The target was a YhcH/YjgK/YiaL family protein from Pseudobutyrivibrio.

Target sequence: MKTINDIDARIERVSKMLLAGEYEDVPSGILADGTPYRISEYETKDAKDCIIESHRNHIDVQFVISGSEWINLYAGSGLTSVGEYNAEADAEFWQDGIIESRTIMRPGSIMVIKENVPHMGCVQIDGPEKVKKLVCKIEA

Starting minibinder sequence: MDEYLEVRVPIGSFEFIIRIPEDDLRRLSPEQVEELERLLDAAESSDEINEILEKFFGGGVYFVFVN

Here is the predicted structure of the unmutated complex.
């Protein structure tokens, strides 16, 4: 049985390392505790051009390095599948969902998104903006 | 162990667990921290949470856990 304390402790450790800048500015890397991460750079766009995704076996720790975006979370109902589950990427994609929350992510913001939570990033606030974001994947 | 202010806010089918590290809280007066906690406790939407955090911190430097 995995305990909540073990996962919470890892999330807290990862978050502290990210806030302290304890990562290399590379497209993919590994934190001091062995947690893998990826850094992406992209331009935000209209929500209609973004996609809803979820991960069955991983928790996201999303950390904005620069730029700003909305991250929307969706109800588990009302979603329409786009393609099939990609087991190698642990990703599946959706459309048509019902937004339950919209969160502004700014430089220094961290959002922890539990497994199976449908979410959409890359959503522009006041038009297109360049965002640099670090994402850690923590096995659930 | 780091200290932080933790506030739990139900939003739709989720529970937002907002964690604000002590380093960021130290930028506020005790009265501002009490107001921040009161406002977060009373929030009923993510829009309200966004407005509160922008008011006190200008964005950034907070944890949002979604259950």
């Amino acid at each position: 049985m995995k305990t909540i304390n073990d996962i919470d402790a890892r999330i807290e450790r990862v978050s502290k390392m990210l806030l302290a800048g304890e990562y290399e500015d590379v497209p993919s890397g590994i934190l001091a505790d062995g947690t893998p991460y990826r850094i992406s750079e992209y331009e935000t766009k209209d929500a209609k051009d973004c996609i809803i995704e979820s991960h069955r076996n991983h928790i996201d720790v999303q950390f904005v390095i620069s730029g700003s975006e909305w991250i929307n979370l969706y109800a588990g109902s009302g979603l329409t599948s786009v393609g099939e589950y990609n087991a190698e990427a642990d990703a599946e994609f959706w459309q048509d969902g019902i937004i339950e929350s919209r969160t502004i992510m700014r430089p220094g913001s961290i959002m922890v998104i539990k497994e199976n939570v449908p979410h959409m990033g890359c959503v522009q606030i006041d038009g297109p903006e360049k965002v640099k974001k670090l994402v850690c994947k923590i096995e659930a | 162990m780091d200290e932080y202010l933790e506030v739990r806010v139900p939003i739709g089918s989720f529970e937002f667990i907002i964690r604000i590290p002590e380093d960021d809280l130290r930028r506020l007066s005790p009265e501002q921290v009490e107001e921040l906690e009161r406002l977060l406790d009373a929030a009923e939407s993510s829009d309200e949470i966004n407005e509160i955090l922008e008011k006190f911190f200008g964005g950034g430097v907070y944890f949002v856990f979604v259950n």

All structures and binding changes described here were computed predictions, not measurements.

The first mutant combined D2P and S46R, and their predicted effect on binding was strongly detrimental. In the starting binder, loop residue D2 had formed a salt bridge with target K16, while S46, in helix 3, had rested against target S101 and hydrogen-bonded to the backbone of R102. The mutant could not be placed reliably on the target. Losing the charge pair or crowding the serine's site could each have been responsible. The starting design remained the template.

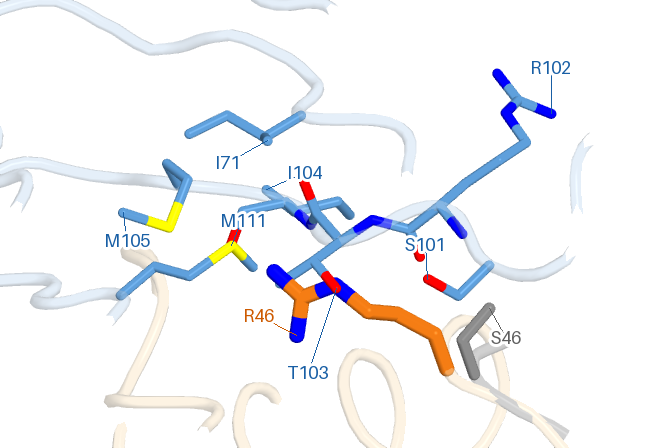
S46R, laid onto the earlier pose, with the old side chain in gray, the new one in orange and target residues including S101, R102 and T103 in blue. These views use one predicted model apiece and draw its polar contacts as dashes; the description keeps to bonds found in a majority of the models.

With E6R, in strand 1 of the binder, predicted binding improved. Neither the glutamate nor the arginine made a lasting contact with the target, and elsewhere binder E54 lost its packing against target R106 while keeping their salt bridge. The contacts did not explain the gain. E6R was carried forward into the template.

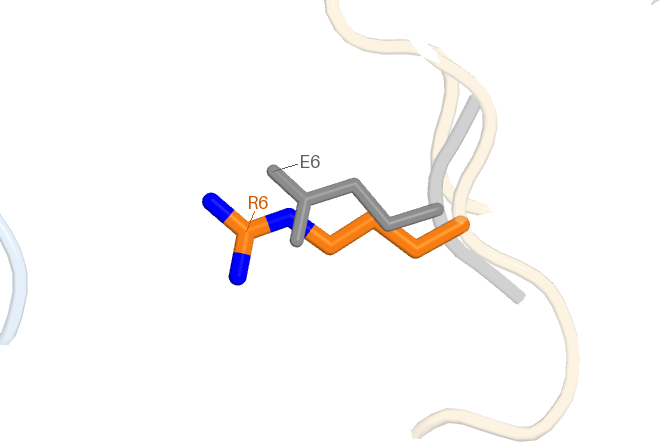
E6R on the binder, with no target residue near enough to be drawn.

The modelled outcome of N50F with N67D was a greatly destabilized complex. Binder N50, in helix 3, had hydrogen-bonded to the backbone of target R102 and I104, which a phenylalanine side chain cannot do. F50 instead lay against target T103 and M111, and the binder shifted. Its terminal residue, now D67, went from grazing target K114 to forming a salt bridge with it. The lost hydrogen bonds were a plausible cause, though neither mutation was tested alone. Both were dropped.

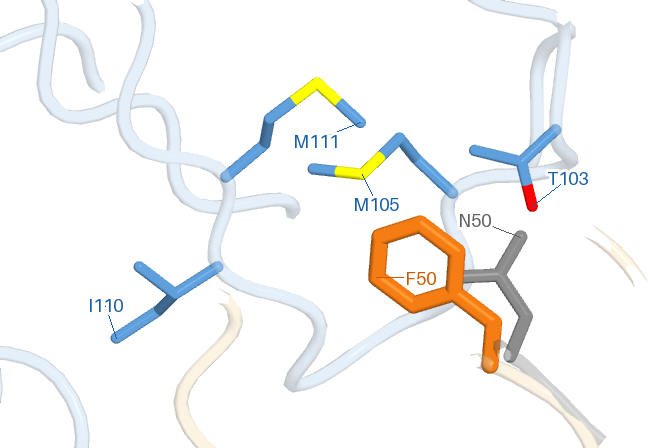
N50F, with the old binder laid onto the new pose, beside target T103, M105, I110 and M111.

Following E54R, the binder was predicted to hold the target far less tightly than the template did. E54, in helix 3, had formed a salt bridge with target R106, and the mutant had no dependable pose. Putting a positive charge opposite an arginine probably turned attraction into repulsion.

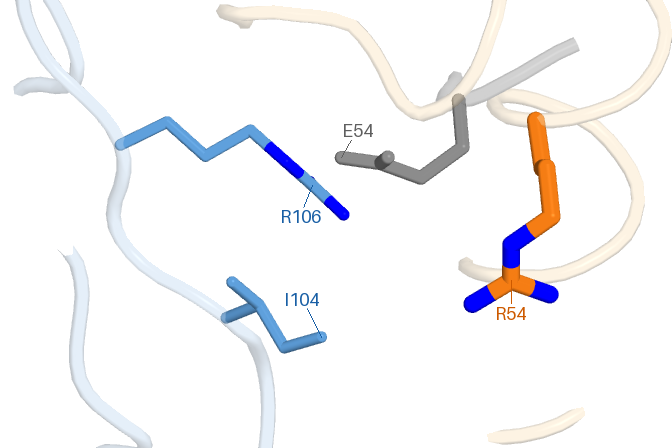
E54R, shown with target I104 and R106.

The computed effect of D47N on binding was also highly detrimental. D47, in helix 3, had no persistent target contact in this template, yet exchanging its carboxylate for a neutral amide of similar size left the binder without a well-defined placement. The contacts offered no explanation, and the template kept D47.

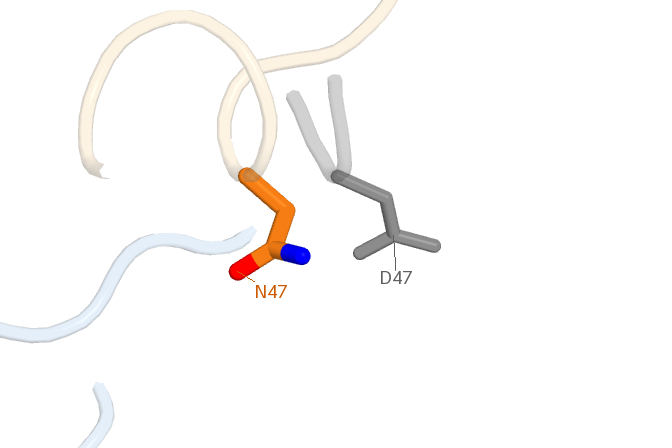
D47N on the binder, with no target residue within drawing range.

With F14N and N67A together, predicted binding weakened sharply. F14, in strand 2 of the binder, had nestled against target L73, Y74, E100 and V117. N14 hydrogen-bonded to E100 but gave up that packing, and binder N50 lost its bond to the backbone of target I104. Binder position 67 merely traded a light touch on target K114 for one on V117. Uncovering the largely hydrophobic patch seemed the likelier cause, although the pair was not separated.

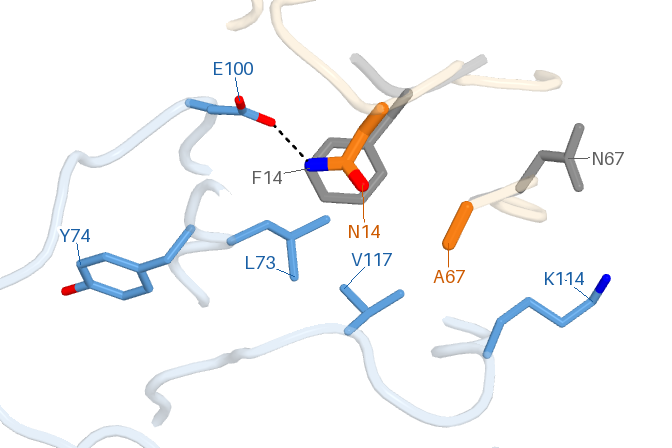
F14N and N67A, shown with target L73, Y74, E100, K114 and V117.

The predicted outcome of Y62I with F65V, both in strand 3, was a more stable complex. Binder Y62 had hydrogen-bonded to the backbone of target I104, and F65 had packed against target I11 and V112. The smaller replacements only skimmed the target, I62 at I110 and V65 at V112 and K114, while binder M1 gained packing against target K16.

Beta-branched residues such as isoleucine and valine generally suit strands, so the benefit may have come through the binder's own fold. The thinner local contacts did not account for it, and neither mutation could be credited alone. Both joined E6R in the template.

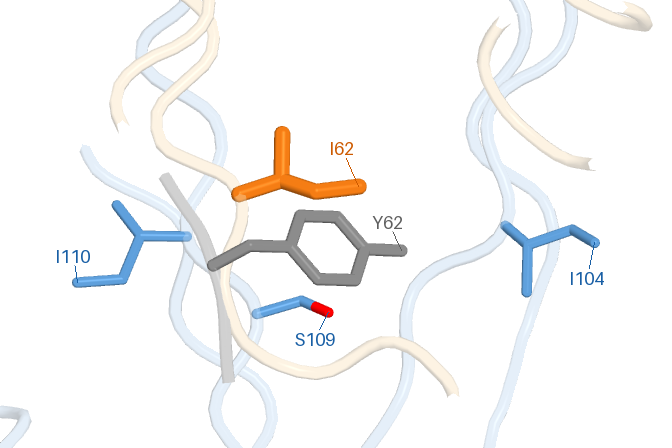
Y62I, shown with target I104, S109 and I110.

Following E54R on this new template, the binder was again expected to bind much less tightly. This time it could be placed, and the salt bridge to target R106 had given way to a glancing contact. Binder F63 and V65 picked up packing against target M105 and M111, respectively, while M1 came off target K16. The same result on two templates supported a need for negative charge opposite R106.

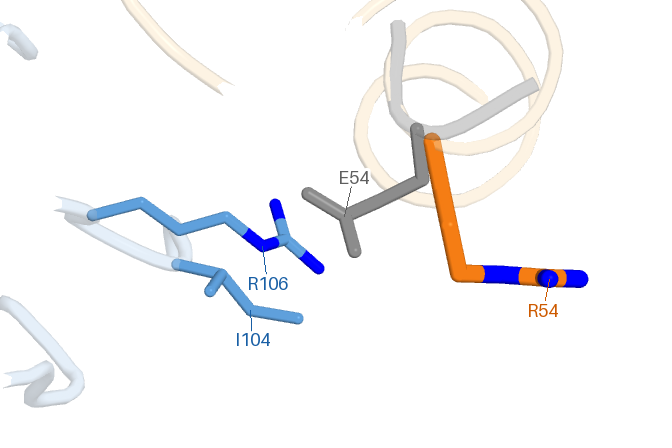
E54R in the updated template, beside target I104 and R106.

The effect of D47N plus F63L on modelled binding was detrimental. In the current template, binder D47 formed a salt bridge with target R102. N47 instead packed against target W70 and T103 and hydrogen-bonded with the backbone of R102 and I104, in a shifted pose. In strand 3, F63 had only brushed target I110, whereas L63 lay against V112 and K114. These new contacts apparently did not make up for the lost salt bridge and the loss of binder F16 and S46 packing against target S101.

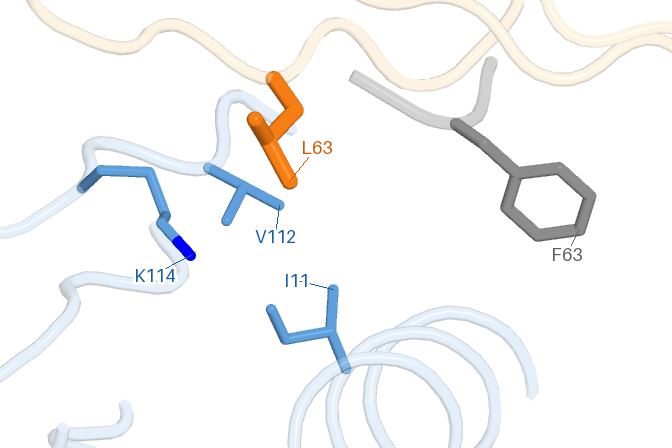
F63L, with the old binder laid onto the new pose, beside target I11, V112 and K114.

With F14L and D47N, computed binding weakened. Leucine kept binder position 14 against target L73 but no longer engaged Y74, E100 or V117, suggesting that a smaller hydrophobic side chain could not span the patch as the ring had. N47 lost the salt bridge to target R102 and found no stable partner. Either loss could have contributed, and the template was unchanged.

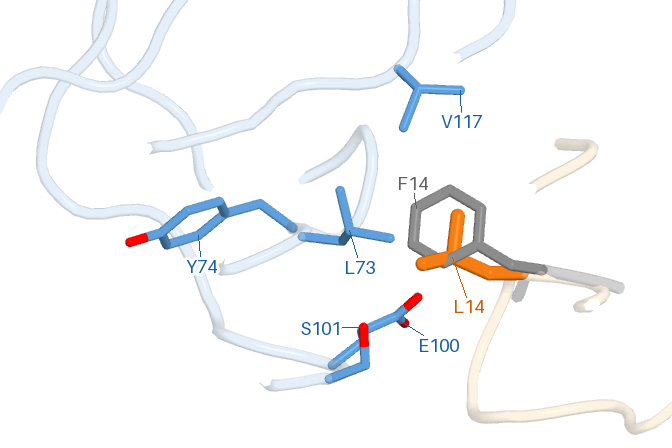
F14L, shown with target L73, Y74, E100, S101 and V117.

M1Q with S46E was predicted to destabilize the complex severely. The binder's N-terminal M1 had lain against target S15 and K16, and S46 had sat against target S101 while bonding to the backbone of R102. No reliable pose emerged for the mutant. As with arginine earlier, a long charged side chain may not have fitted the serine's site, but both substitutions came with a second mutation.

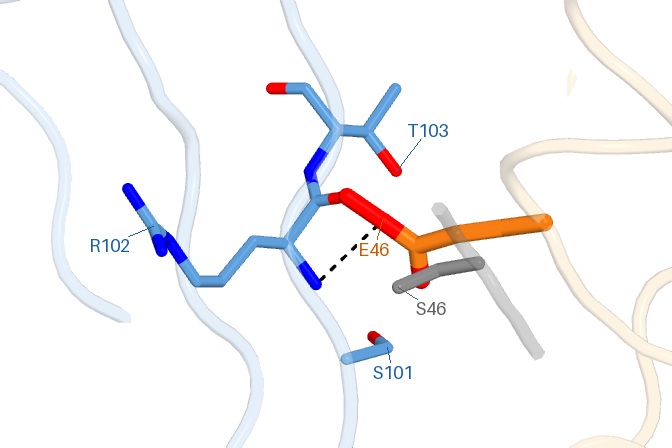
S46E, shown with target S101, R102 and T103.

Following I11T and G60P, the binder's predicted hold on the target was far looser. Binder I11, in strand 1, had grazed target E100 and S101, and T11 grazed only E100. Loop residue G60 had lightly touched target P107, G108 and S109, whereas P60 pressed against G108. Binder N50 also lost both its hydrogen bond and its packing with target I104. A stiffer loop or a more polar strand might have disturbed the seating of helix 3.

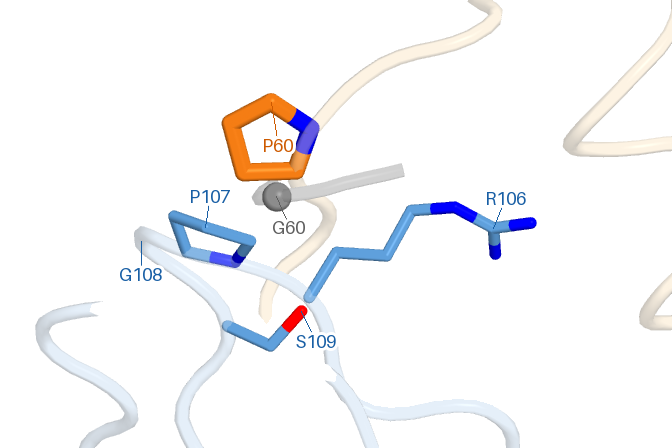
G60P, shown with target R106, P107, G108 and S109.

The predicted effect of D41R with N50P was strongly unfavorable. Binder position 41, in helix 2, had no sustained target contact before or after. P50 leaned on target T103 but lacked the asparagine's hydrogen bonds to the backbone of R102 and I104. Proline cannot donate such bonds and can also distort a helix. The result agreed with N50F in pointing to a role for the amide, though again in a double mutant.

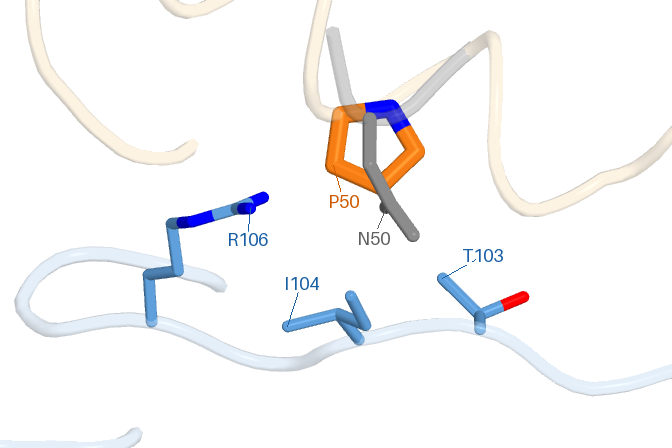
N50P, with the old binder laid onto the new pose, beside target T103, I104 and R106.

With I11K and F63Y, modelled binding fell steeply. Binder K11 lost the isoleucine's faint contact with target E100 and S101, while Y63 formed a backbone-to-backbone hydrogen bond with target I110, which F63 had only brushed. The binder moved, bringing its E3 and Y4 onto the target's N-terminal segment and taking N50 off target I104. The new contacts seemed a poor exchange for the original arrangement, and neither mutation was kept.

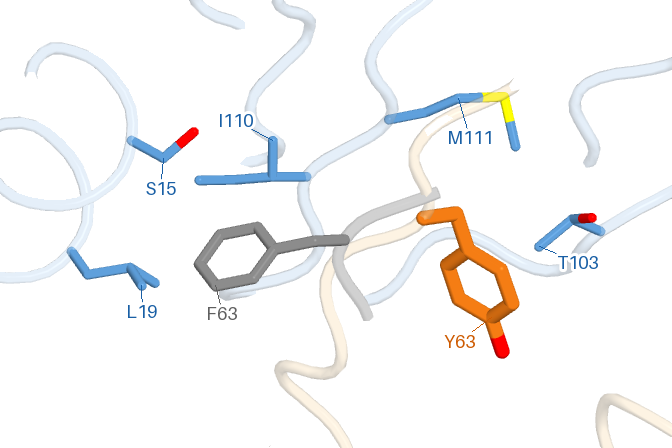
F63Y, shown with target S15, L19, T103, I110 and M111.

The computed outcome of S13D with E54K was a much less stable complex. Binder loop residue S13 had hydrogen-bonded to target E100 through both backbone and side chain. D13 kept the backbone bond but set a carboxylate close to that of E100. K54, meanwhile, lost the salt bridge to target R106 and scarcely reached it. Each mutation placed like charges near one another, so both may have carried a cost.

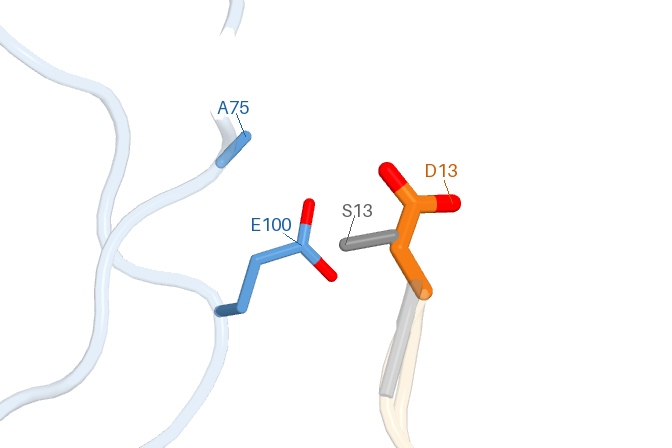
S13D, shown with target A75 and E100.

Following D47N alone on the current template, the binder was predicted to bind far less tightly. The salt bridge to target R102 disappeared and the pose shifted, with N47 against target W70 and T103 and bonded to the backbone of R102 and I104. Binder S46 gained hydrogen bonds to target S101 and T103, but N50 lost its bond to R102. Every mutant containing D47N had fared worse, suggesting that the charge mattered, although the salt bridge could not explain the result on the earlier template.

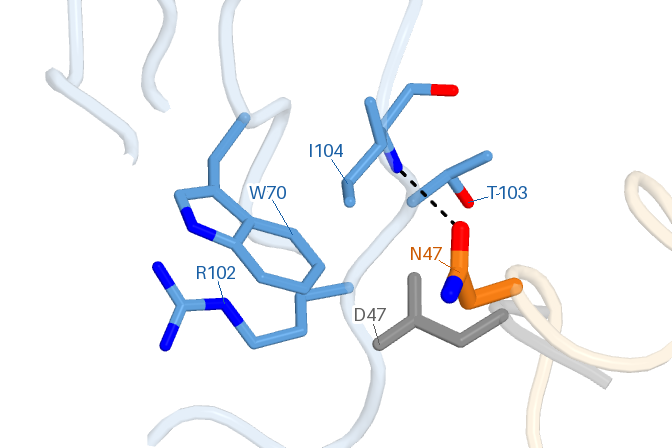
D47N, with the old binder laid onto the new pose, beside target W70, R102, T103 and I104.

The effect of G59K on predicted binding was severely detrimental. Binder loop residue G59 had made only slight contact with target R106, and K59 just reached R106 and P107. Elsewhere, binder R6 gained a salt bridge with target E12 and V65 packed against target M111, while M1 left target K16. These contacts did not clearly explain so large a drop. The loop may have needed glycine's backbone freedom, or a positive charge may have been unwelcome near R106.

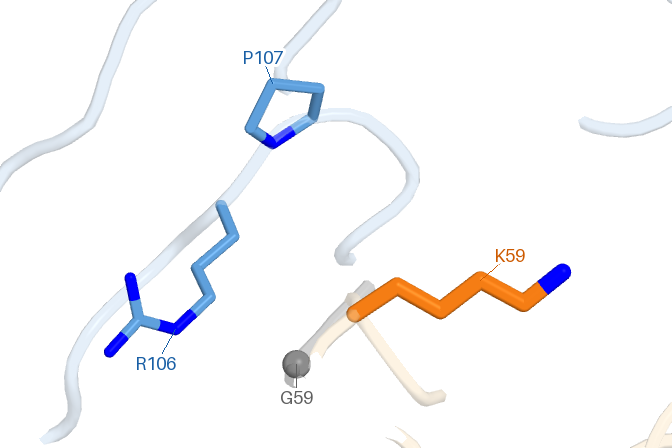
G59K, shown with target R106 and P107.

The best design overall was the template carrying E6R, Y62I and F65V. It was predicted to bind better than the starting design, and its interface was modelled with confidence.

Final sequence: MDEYLRVRVPIGSFEFIIRIPEDDLRRLSPEQVEELERLLDAAESSDEINEILEKFFGGGVIFVVVN

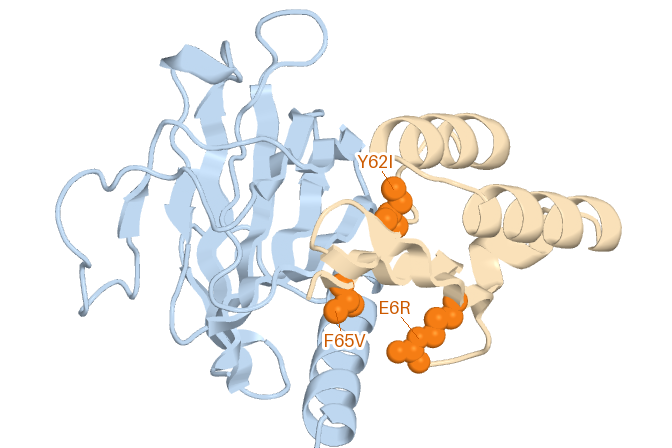
The whole final complex, with the target in pale blue, the binder in pale orange and the side chains that differ from the start as orange spheres.

The predictions favored a binder that laid helix 3 along target residues S101 to R106. That meant a small hydroxyl side chain at binder S46, an amide at N50 to bond with the target backbone at R102 and I104, and acidic residues at D47 and E54 to pair with target R102 and R106. The two acids had the firmest support, since each was mutated alone. Beside the helix, the preferred design covered target L73, Y74 and V117 with the aromatic F14 and offered target E100 a neutral hydrogen-bond donor in S13. Binder F16, never mutated, added packing against target L73 and S101, and M1 lay against target S15 and K16.

The predictions also favored arginine at binder position 6 and the pairing of isoleucine at 62 with valine at 65, despite their limited contact with the target. They argued against neutralizing D47 or placing positive charge at 54 or 59, near target R106. On the weaker evidence of double mutants, they also disfavored an acid beside target E100, long charged side chains at 46, smaller residues at 14, loss of the amide at 50 and proline at 60. Every mutant that shifted the pose was predicted to bind worse, whatever new contacts it gained.